The target is a cupin domain-containing protein, possibly a single domain of it.

Target sequence: MHITRLADAKPFDPPGHRGVGPVRLQGGETAPTEGITVALSHYLPGGQAEMAPQPAETVYVVVAGELVVISEGTEETLRLYDSAHFTAGTLRQVTNRTQLPASILVIRPTGG

Starting nanobody, numbered sequentially along the chain: QVQLVETGGGLVQAGGSLRLSCAASGSTSSIHDMGWFRQAPGKEREFVATIDWKRDKTYYADSVKGRFTISRDNGKNMVYLQMHSLKPEDTAIYYCAAIVDNPYYDSGGYHYWGQGTQVTVSS

Modelled complex:
Amino acid sequence: MHITRLADAKPFDPPGHRGVGPVRLQGGETAPTEGITVALSHYLPGGQAEMAPQPAETVYVVVAGELVVISEGTEETLRLYDSAHFTAGTLRQVTNRTQLPASILVIRPTGG
Amino acid sequence: QVQLVETGGGLVQAGGSLRLSCAASGSTSSIHDMGWFRQAPGKEREFVATIDWKRDKTYYADSVKGRFTISRDNGKNMVYLQMHSLKPEDTAIYYCAAIVDNPYYDSGGYHYWGQGTQVTVSS
Repeated sequence: MHITRLADAKPFDPPGHRGVGPVRLQGGETAPTEGITVALSHYLPGGQAEMAPQPAETVYVVVAGELVVISEGTEETLRLYDSAHFTAGTLRQVTNRTQLPASILVIRPTGG
Repeated sequence: QVQLVETGGGLVQAGGSLRLSCAASGSTSSIHDMGWFRQAPGKEREFVATIDWKRDKTYYADSVKGRFTISRDNGKNMVYLQMHSLKPEDTAIYYCAAIVDNPYYDSGGYHYWGQGTQVTVSS
């Protein structure tokens, strides 16, 4: 069992994101895993991930607030505990259109 | 490090055509995906088209489907945007962008950006 305490979770700065603050919960160099990575991404009001392909099979789980996801010509609002699955290469854009912070778990395979 | 340079922008009449080119230089062997974005005055930057070399797929924004075509050369260093049936609302700075493979940086975003080329469509 390996525990990452949130206070020790490493932030990172993904390209094409503004007003978004992610931290690595599991996976990467400081918490290596065999097949699964987990990030926690916080979206400020107006925060956005620009349209880009998912680098691997990806799951989002909303854990606070709500986020608008645009993918494959469809726009959907995800709320607390809603989840979305994307195949590798699927284009998506994510936006917080509210006046409150929002957060998602981002789950992907390692090394991908 | 990858550097991207756009060319082919200019002034064109509505209904006209332009072809944009993007040349990649530097560490280009790791490029996975290249695409085009645009930014009109007073608006946010928006997605236009992308080409994924691993999955051999192209993707387009709905506003440009059927009018724009993204393509690449076999050397993976050049990407083109062929634009037909241009409208005044296509007026923007067009940016080339690239994704590189990196197993430790799985953010799902474009890593490198060009300086942009102006496209102006007059009515």

All structures and effects described here come from computation, and none has been measured by experiment.

Round 1 changes binder tyrosine 104, a CDR3 residue that only grazes target Arg24, to glutamate. Introduced into the binder, the edit gives a predicted affinity that is improved. Glu104 has no lasting contact, but binder Arg55 and Tyr59 gain hydrogen bonds to the backbone of target Pro55 and Gly89, respectively. The benefit is therefore probably indirect. This design becomes the current lead.

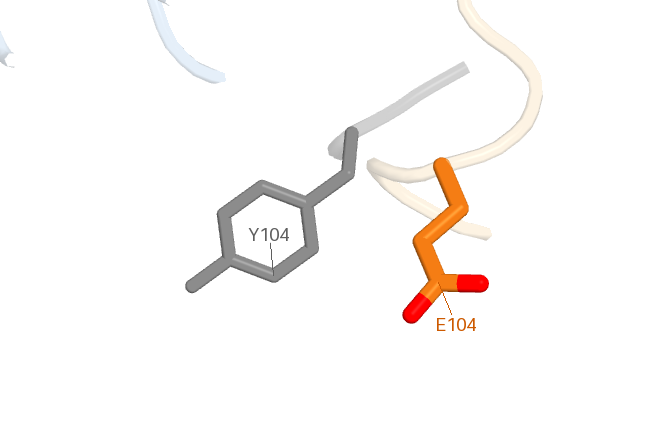
Tyrosine 104 to glutamate, with the old side chain gray and the new one orange; target residues, blue in the close-ups, are too distant to appear here. These views use one predicted model apiece and draw its polar contacts as dashes; the text counts only contacts that most of the models share.

Round 2 combines aspartate 52 to tyrosine in CDR2 with glycine 108 to serine in CDR3. Binder Asp52 brushes target Gly89, and the Gly108 backbone hydrogen-bonds to target Arg92. With these edits, the binder appears in the model to bind far less tightly. No reliable binding mode emerges. Both side chains grow, so crowding is possible at either site, and the pair is discarded.

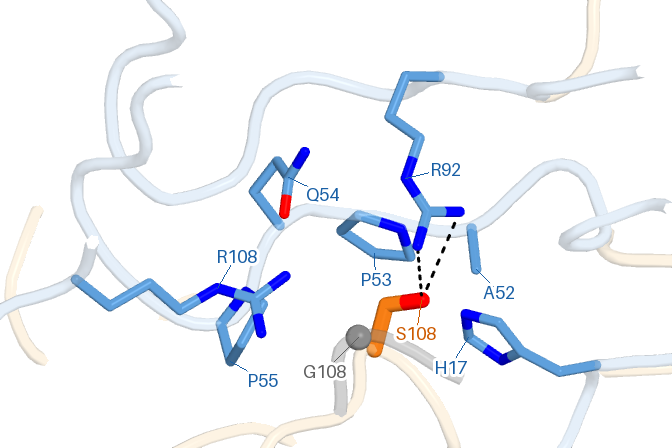
Glycine 108 to serine, near target Ala52, Pro53, Gln54 and Arg92.

Round 3 makes two CDR2 edits, threonine 50 to arginine and tyrosine 59 to phenylalanine. Both original residues rest against target Leu91, and Tyr59 also hydrogen-bonds to the target's Gly89 backbone. Here the edits sharply lower predicted binding, and the binder's placement becomes uncertain. A long, charged arginine may suit the leucine poorly, while phenylalanine lacks the hydroxyl for the hydrogen bond. Neither is kept.

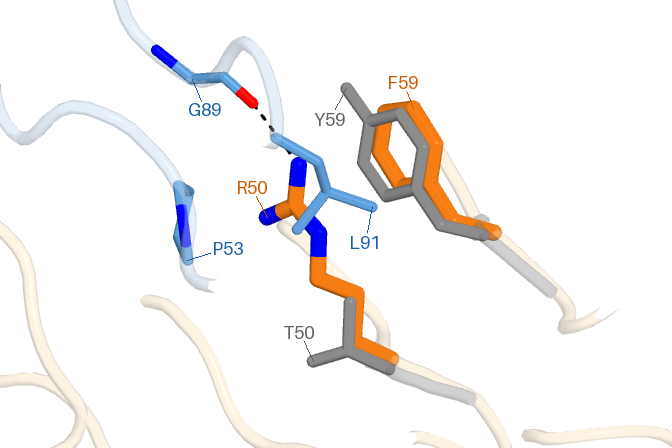
Threonine 50 to arginine and tyrosine 59 to phenylalanine, with target Pro53, Gly89 and Leu91.

Round 4 changes aspartate 106 to leucine and glycine 109 to tryptophan, both in CDR3. Binder Asp106 forms a salt bridge with target Arg24 and a backbone hydrogen bond to target Arg108, while binder Gly109 lightly touches target Pro15 and Ala52. If the edits go ahead, the current lead is expected to remain by far the better binder. The variant cannot be placed with confidence. Leucine cannot form the salt bridge, and there may be no room for an indole at position 109.

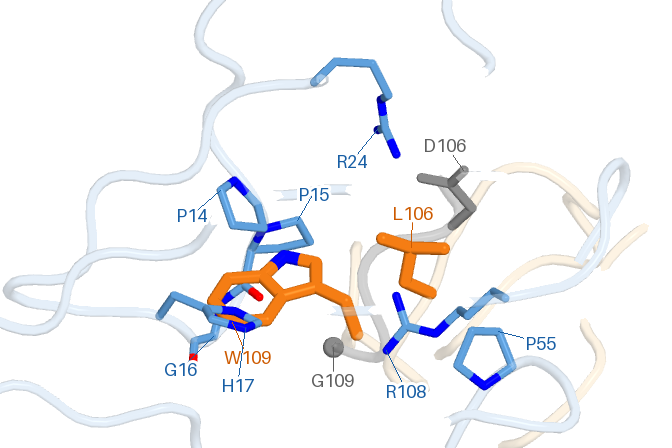
Aspartate 106 to leucine and glycine 109 to tryptophan, overlaid on the earlier pose near target Pro15, Arg24 and Arg108.

Round 5 pairs arginine 55 to tryptophan in CDR2 with serine 107 to arginine in CDR3. Binder Arg55 hydrogen-bonds to the backbone of target Pro55 and lies against Ala88 and Gly89. Binder Ser107 meets target Pro14 and makes a backbone hydrogen bond to Arg92. Once introduced, the edits give a computed affinity that is severely compromised, with no dependable complex. One possible cause is the added positive charge near target Arg24 and Arg108. The lead stands.

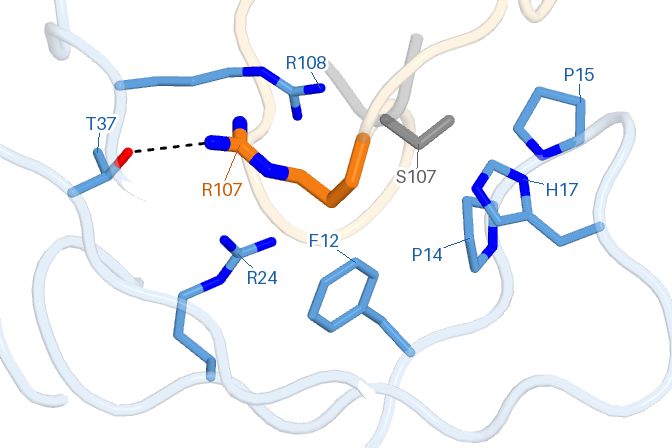
Serine 107 to arginine, among target Phe12, Pro14, Arg24 and Arg108.

Round 6 changes histidine 111, a CDR3 residue in marginal contact with target Pro15, to asparagine. With this edit, the binder is predicted to bind less tightly. Asn111 sits more closely against Pro15, but the hydrogen bonds from binder Arg55, Tyr59 and Gly108 disappear. In this setting the distant losses seem to outweigh the local gain, and the edit is set aside.

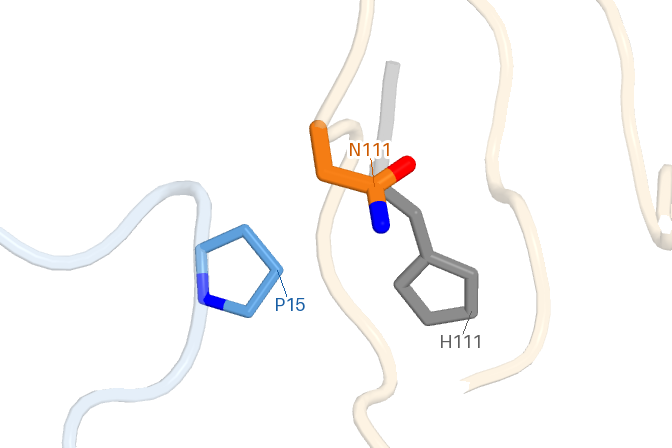
Histidine 111 to asparagine, beside target Pro15.

Round 7 combines serine 107 to asparagine with histidine 111 to asparagine. Binder Ser107 contacts target Pro14 and Arg92, and His111 skims target Pro15. Here the pair lowers predicted binding and is not retained. Asn107 only brushes target Pro15 and Pro55, while Asn111 again settles against Pro15. Framework Phe37 gains contact with target Glu50, but binder Arg55 loses its hydrogen bond and its contact with target Gly89. Since Asn111 alone is also unfavorable on this lead, the decline need not come from Asn107.

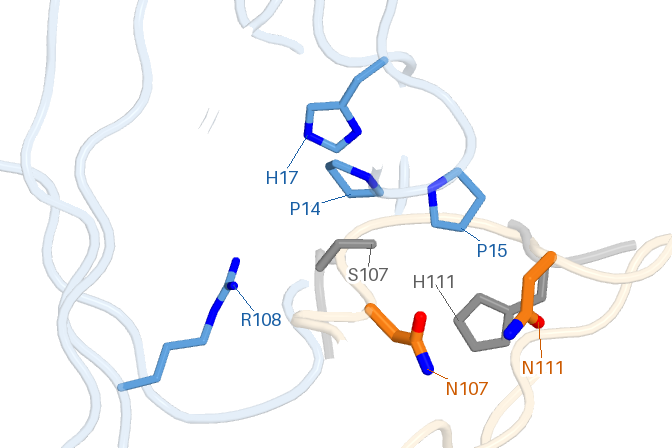
Serine 107 and histidine 111, each to asparagine, with target Pro14, Pro15, His17 and Arg108.

Round 8 changes glycine 108 to aspartate and tyrosine 110 to histidine. Binder Gly108 makes its backbone bond to target Arg92, and Tyr110, also in CDR3, covers target Ala52 and Pro53. Should these edits go ahead, the current lead is predicted to stay much the stronger binder. No convincing arrangement is found. A partly buried carboxylate could be costly, and histidine offers the alanine and proline less nonpolar surface.

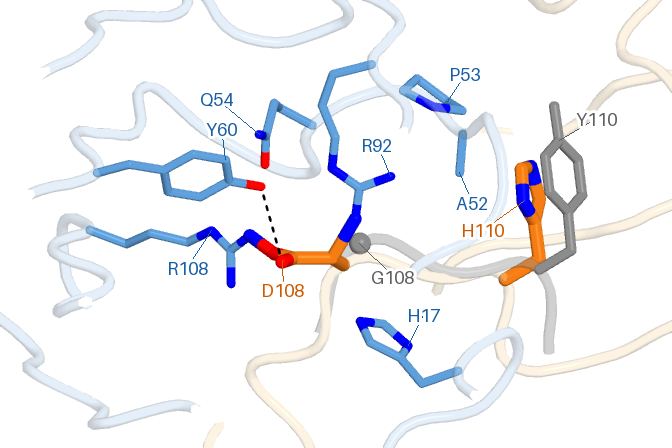
Glycine 108 to aspartate and tyrosine 110 to histidine, with target Ala52, Pro53 and Arg92.

Round 9 tests arginine 55 to isoleucine with glycine 108 to leucine. The original binder residues hydrogen-bond to target Pro55 and Arg92, respectively. Introduced together, the edits give a modelled affinity that is greatly reduced, and they are dropped. The complex is too uncertain to assign contacts. Isoleucine cannot donate a side-chain hydrogen bond, and leucine may force this version of CDR3 to rearrange.

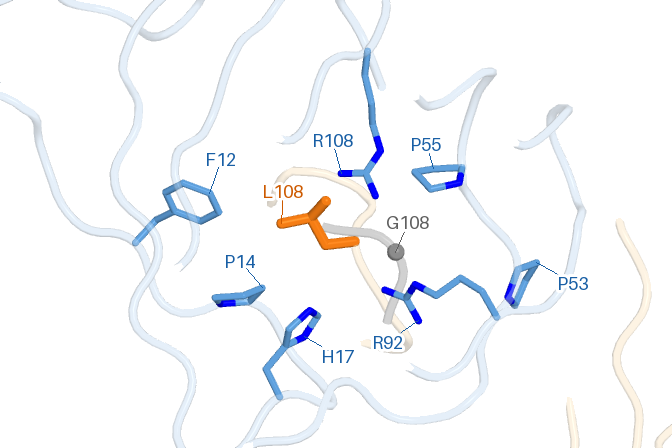
Glycine 108 to leucine, near target Pro14, Pro53, Pro55 and Arg92.

Round 10 changes both threonine 50 and glycine 108 to methionine. Binder Thr50 lies against target Leu91, and Gly108 bonds through its backbone to target Arg92. With the two methionines, the binder is expected to bind much less tightly, and its position is unresolved. Methionine is chemically compatible with leucine, so any penalty at position 50 may reflect shape, although the other edit could account for the whole loss. The lead is unchanged.

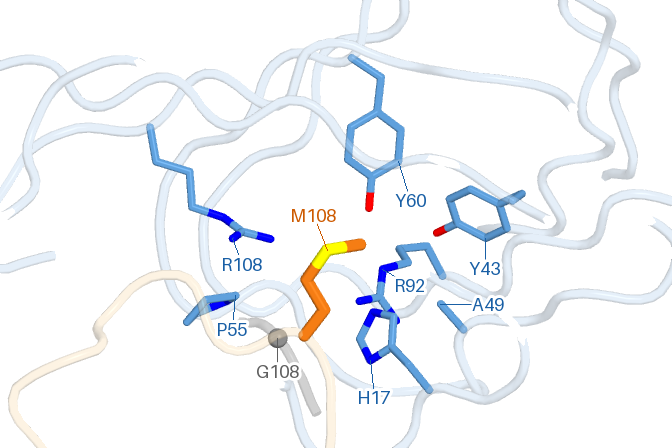
Glycine 108 to methionine, with target His17, Tyr43, Tyr60 and Arg92.

Round 11 pairs aspartate 106 to methionine with glycine 108 to arginine. Binder Asp106 engages target Arg24 and Arg108, and binder Gly108 engages target Arg92. Here the edits lower computed binding steeply, leaving no trustworthy model of the complex. Together they remove a negative charge and add a positive one opposite an arginine-rich surface, which plausibly causes repulsion. Both are rejected.

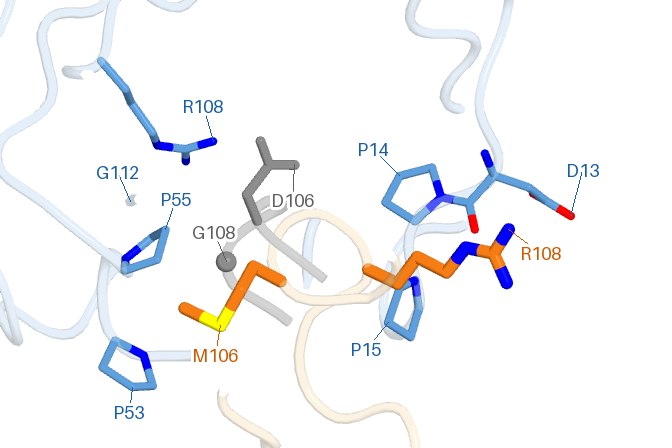
Aspartate 106 to methionine and glycine 108 to arginine, overlaid on the earlier pose near target Pro14, Pro55 and Arg108.

Round 12 changes arginine 55 to serine and glycine 109 to tyrosine. Binder Arg55 reaches target Pro55, Ala88 and Gly89, while binder Gly109 grazes target Pro15 and Ala52. If both go ahead, the current lead is predicted to remain the better binder by a wide margin. The variant finds no well-defined placement. Serine is probably too short to reach arginine's partners, and position 109 may again be overfilled.

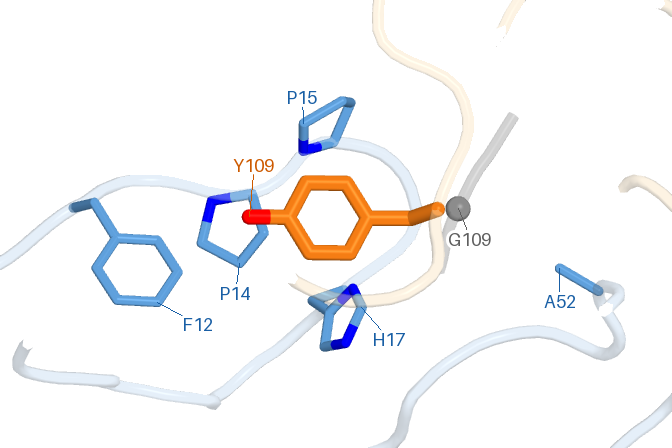
Glycine 109 to tyrosine, among target Phe12, Pro14, Pro15, His17 and Ala52.

Round 13 changes glycine 108 to phenylalanine and glycine 109 to alanine. In the lead, the first glycine hydrogen-bonds to target Arg92 and the second brushes target Pro15 and Ala52. Introduced into the binder, the pair gives a predicted affinity that is badly compromised, with no credible docking. Glycine permits backbone angles that other residues disfavor, so replacing both at once may distort the loop. The pair is not carried forward.

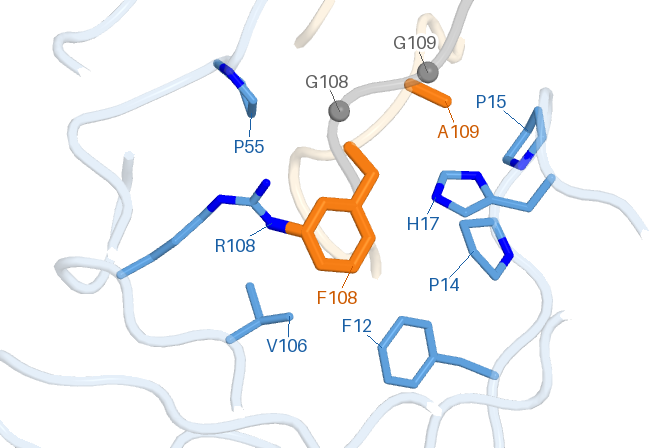
Glycine 108 to phenylalanine and glycine 109 to alanine, near target Phe12, Pro14, Pro15 and Pro55.

Round 14 combines aspartate 33 to tryptophan in CDR1 with tyrosine 110 to tryptophan. Binder Asp33 just reaches target Pro53, and Tyr110 covers target Ala52 and Pro53. With these edits, the binder appears in the model to bind more tightly. Trp33 lies against target Pro53 and Gly89, while Trp110 keeps the tyrosine's contacts and adds a hydrogen bond to the backbone of target Met51. Binder Arg55 loses its contacts. Aromatic rings stack well against proline, which may explain the net gain, though the credit cannot be divided. Both tryptophans enter the current lead.

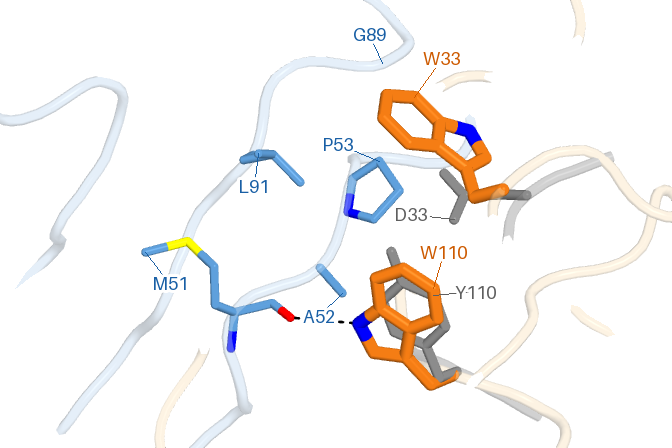
Aspartate 33 and tyrosine 110, each to tryptophan, with target Met51, Ala52, Pro53 and Gly89.

Round 15 changes aspartate 106 to histidine and serine 107 to glutamine. Binder Asp106 engages target Arg24 and Arg108, and Ser107 rests on target Pro14. Here the edits keep predicted binding roughly steady. His106 meets target Gly112 and Gln107 meets target Phe12, while binder Trp33 and Tyr59 gain contacts with target Leu91 and Glu72, respectively. These apparently offset the loss of the salt bridge and of binder Gly108's bond to target Arg92, so the salt bridge seems replaceable. The lead stays as it is.

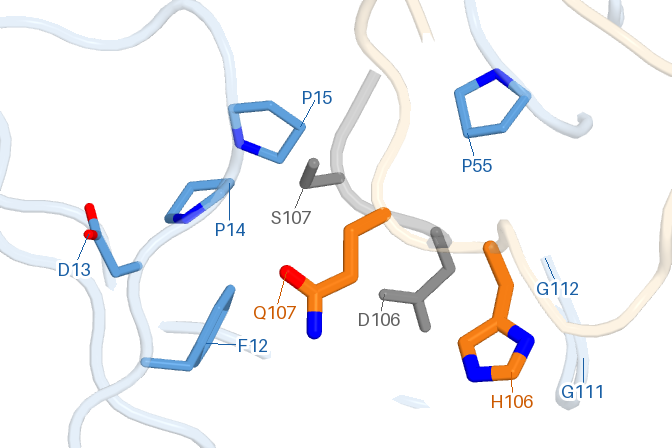
Aspartate 106 to histidine and serine 107 to glutamine, with target Phe12, Pro14 and Gly112.

Round 16 pairs glycine 108 to phenylalanine with histidine 111 to asparagine. Binder Gly108 hydrogen-bonds to target Arg92, and His111 skims target Pro15. If these edits go ahead, the current lead is predicted to be outperformed, and both are adopted. Phe108 nestles against target Pro53 and Pro55, while Asn111 stays only lightly in touch with Pro15. Binder Tyr105 gains contacts with target Pro55, Ala56 and Arg108, whereas binder Ser107 and Trp110 lose packing. Both edits appeared earlier in weaker designs. Their pairing, the two tryptophans or the retained binder Gly109 may now let CDR3 settle differently.

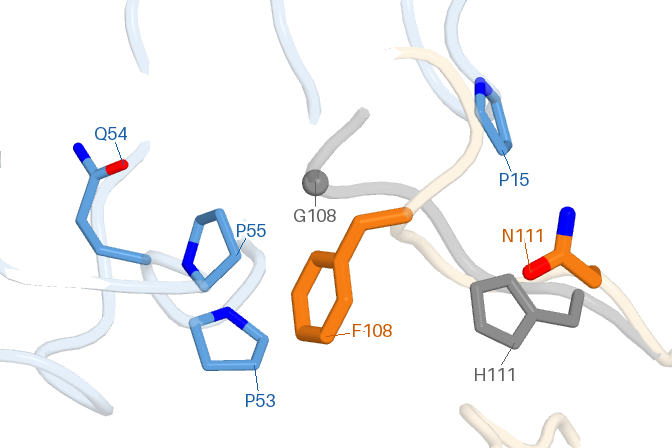
Glycine 108 to phenylalanine and histidine 111 to asparagine, with the old binder overlaid on the new pose beside target Pro15, Pro53 and Pro55.

Round 17 changes threonine 50 to valine and phenylalanine 108 to tryptophan. Binder Thr50 touches target Leu91, and Phe108 touches target Pro53 and Pro55. Once introduced, the edits give a computed affinity that is much reduced. Val50 still meets Leu91, but the binder shifts and Trp108 lodges among target Phe12, Pro14, His17, Ala39, Val106 and Arg108. Binder Tyr105 loses its recently gained contacts. The larger ring may be drawing the loop away from the prolines, although an effect of valine cannot be excluded. Neither edit is kept.

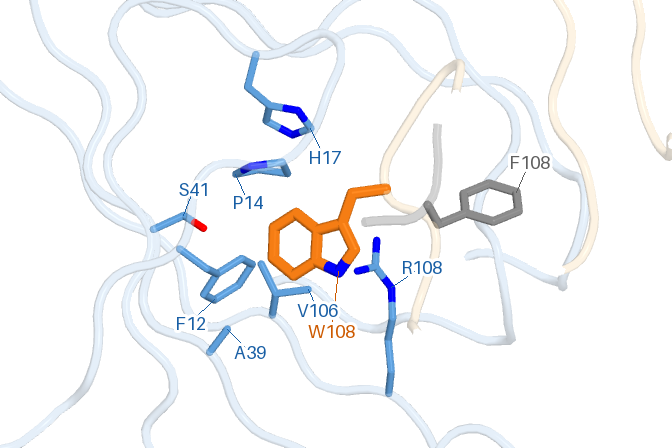
Phenylalanine 108 to tryptophan, among target Phe12, Pro14, His17, Ala39, Val106 and Arg108.

Round 18 combines tryptophan 53 to phenylalanine in CDR2 with proline 103 to aspartate in CDR3. Binder Trp53 has no persistent target contact, and Pro103 only grazes target Gly111. With these edits, the binder is expected to bind more tightly, and the variant becomes the current lead. The new residues touch the target no more than the old ones did, but binder Arg55 gains a hydrogen bond to the backbone of target Ala88. Contacts at the edited sites do not explain the improvement.

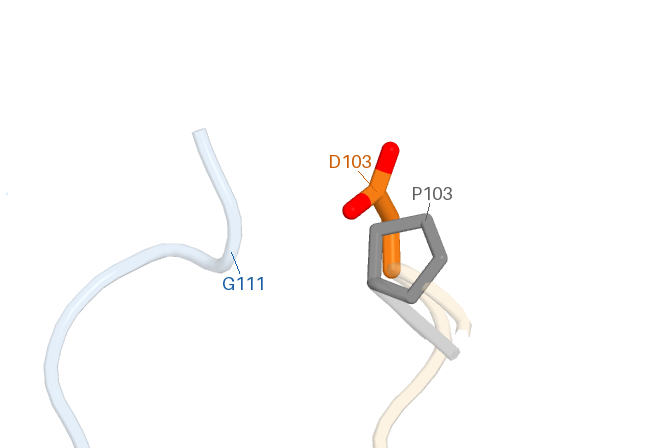
Proline 103 to aspartate, beside target Gly111.

Round 19 changes arginine 55 to glycine and glycine 109 to proline. Binder Arg55 hydrogen-bonds to target Ala88, and Gly109 brushes target Pro15. Here the edits greatly lower predicted binding and are discarded. Gly55 makes no lasting contact, and the binder shifts. Binder Pro109 and Trp110 meet target Ala52, and Asp106 gains a salt bridge with target Arg108. However, the salt bridge from framework Glu44 to target Arg18 breaks, and binder Thr50 and Tyr105 part from target Leu91 and Ala56, respectively. A stiffened CDR3, the missing arginine or both may be responsible.

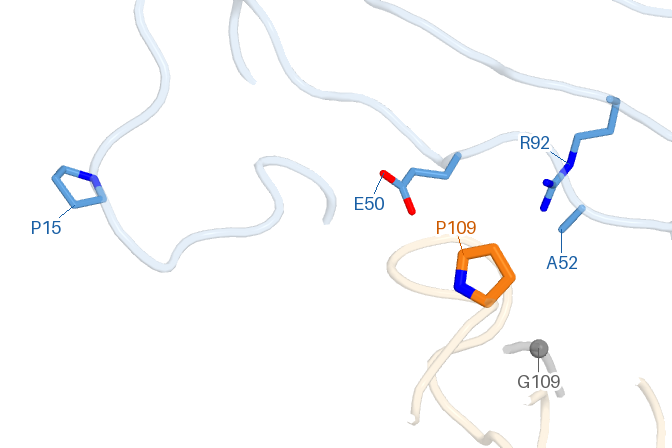
Glycine 109 to proline, with target Pro15, Glu50, Ala52 and Arg92.

The best design overall is that of round 18, which carries Trp33, Phe53, Asp103, Glu104, Phe108, Trp110 and Asn111. Its interface is modelled with confidence, and it is predicted to bind far better than the starting nanobody.

Final sequence: QVQLVETGGGLVQAGGSLRLSCAASGSTSSIHWMGWFRQAPGKEREFVATIDFKRDKTYYADSVKGRFTISRDNGKNMVYLQMHSLKPEDTAIYYCAAIVDNDEYDSFGWNYWGQGTQVTVSS

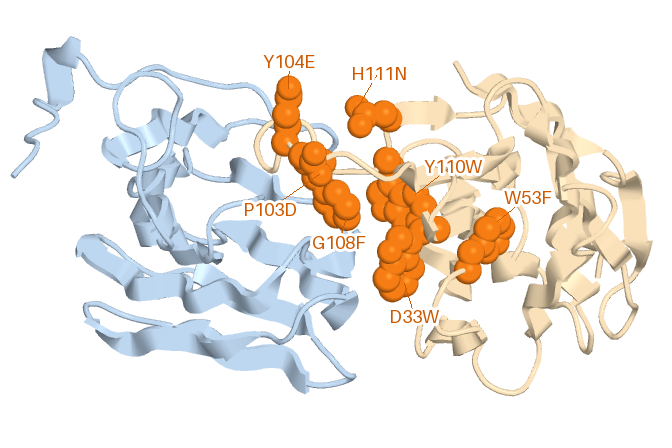
The final complex, with the target pale blue, the binder pale orange and the side chains that differ from the start as orange spheres.

The predictions favor aromatic side chains around the target's proline-rich stretch from Met51 to Ala56. Binder Trp33, Phe108 and Trp110 surround target Pro53 together with Ile99, and Trp110 also hydrogen-bonds to the target's Met51 backbone. Binder Tyr105 spans target Pro55, Ala56 and the segment from Arg108 to Gly111. Binder Phe47 covers target Met51, while Thr50 and Tyr59 cover target Leu91. Complementary charges complete the interface, pairing binder Glu44, Arg45 and Asp106 with target Arg18, Glu50 and Arg24, respectively, although the last pairing can be traded for other contacts.

The predictions also favor keeping a compact threonine at binder position 50, a long hydrogen-bond donor, arginine, at 55 and a flexible glycine at 109. Every variant altered at these sites fares far worse, but each carries a second edit, so the evidence is indirect. With the same caveat, it seems best to avoid arginine at binder positions 107 and 108, aliphatic residues at 106 and tryptophan at 108. Phenylalanine at 108 is favored only in a suitable loop, here one with Gly109, Trp110 and Asn111, so an edit that disappoints in one design can merit another test once its neighbors change.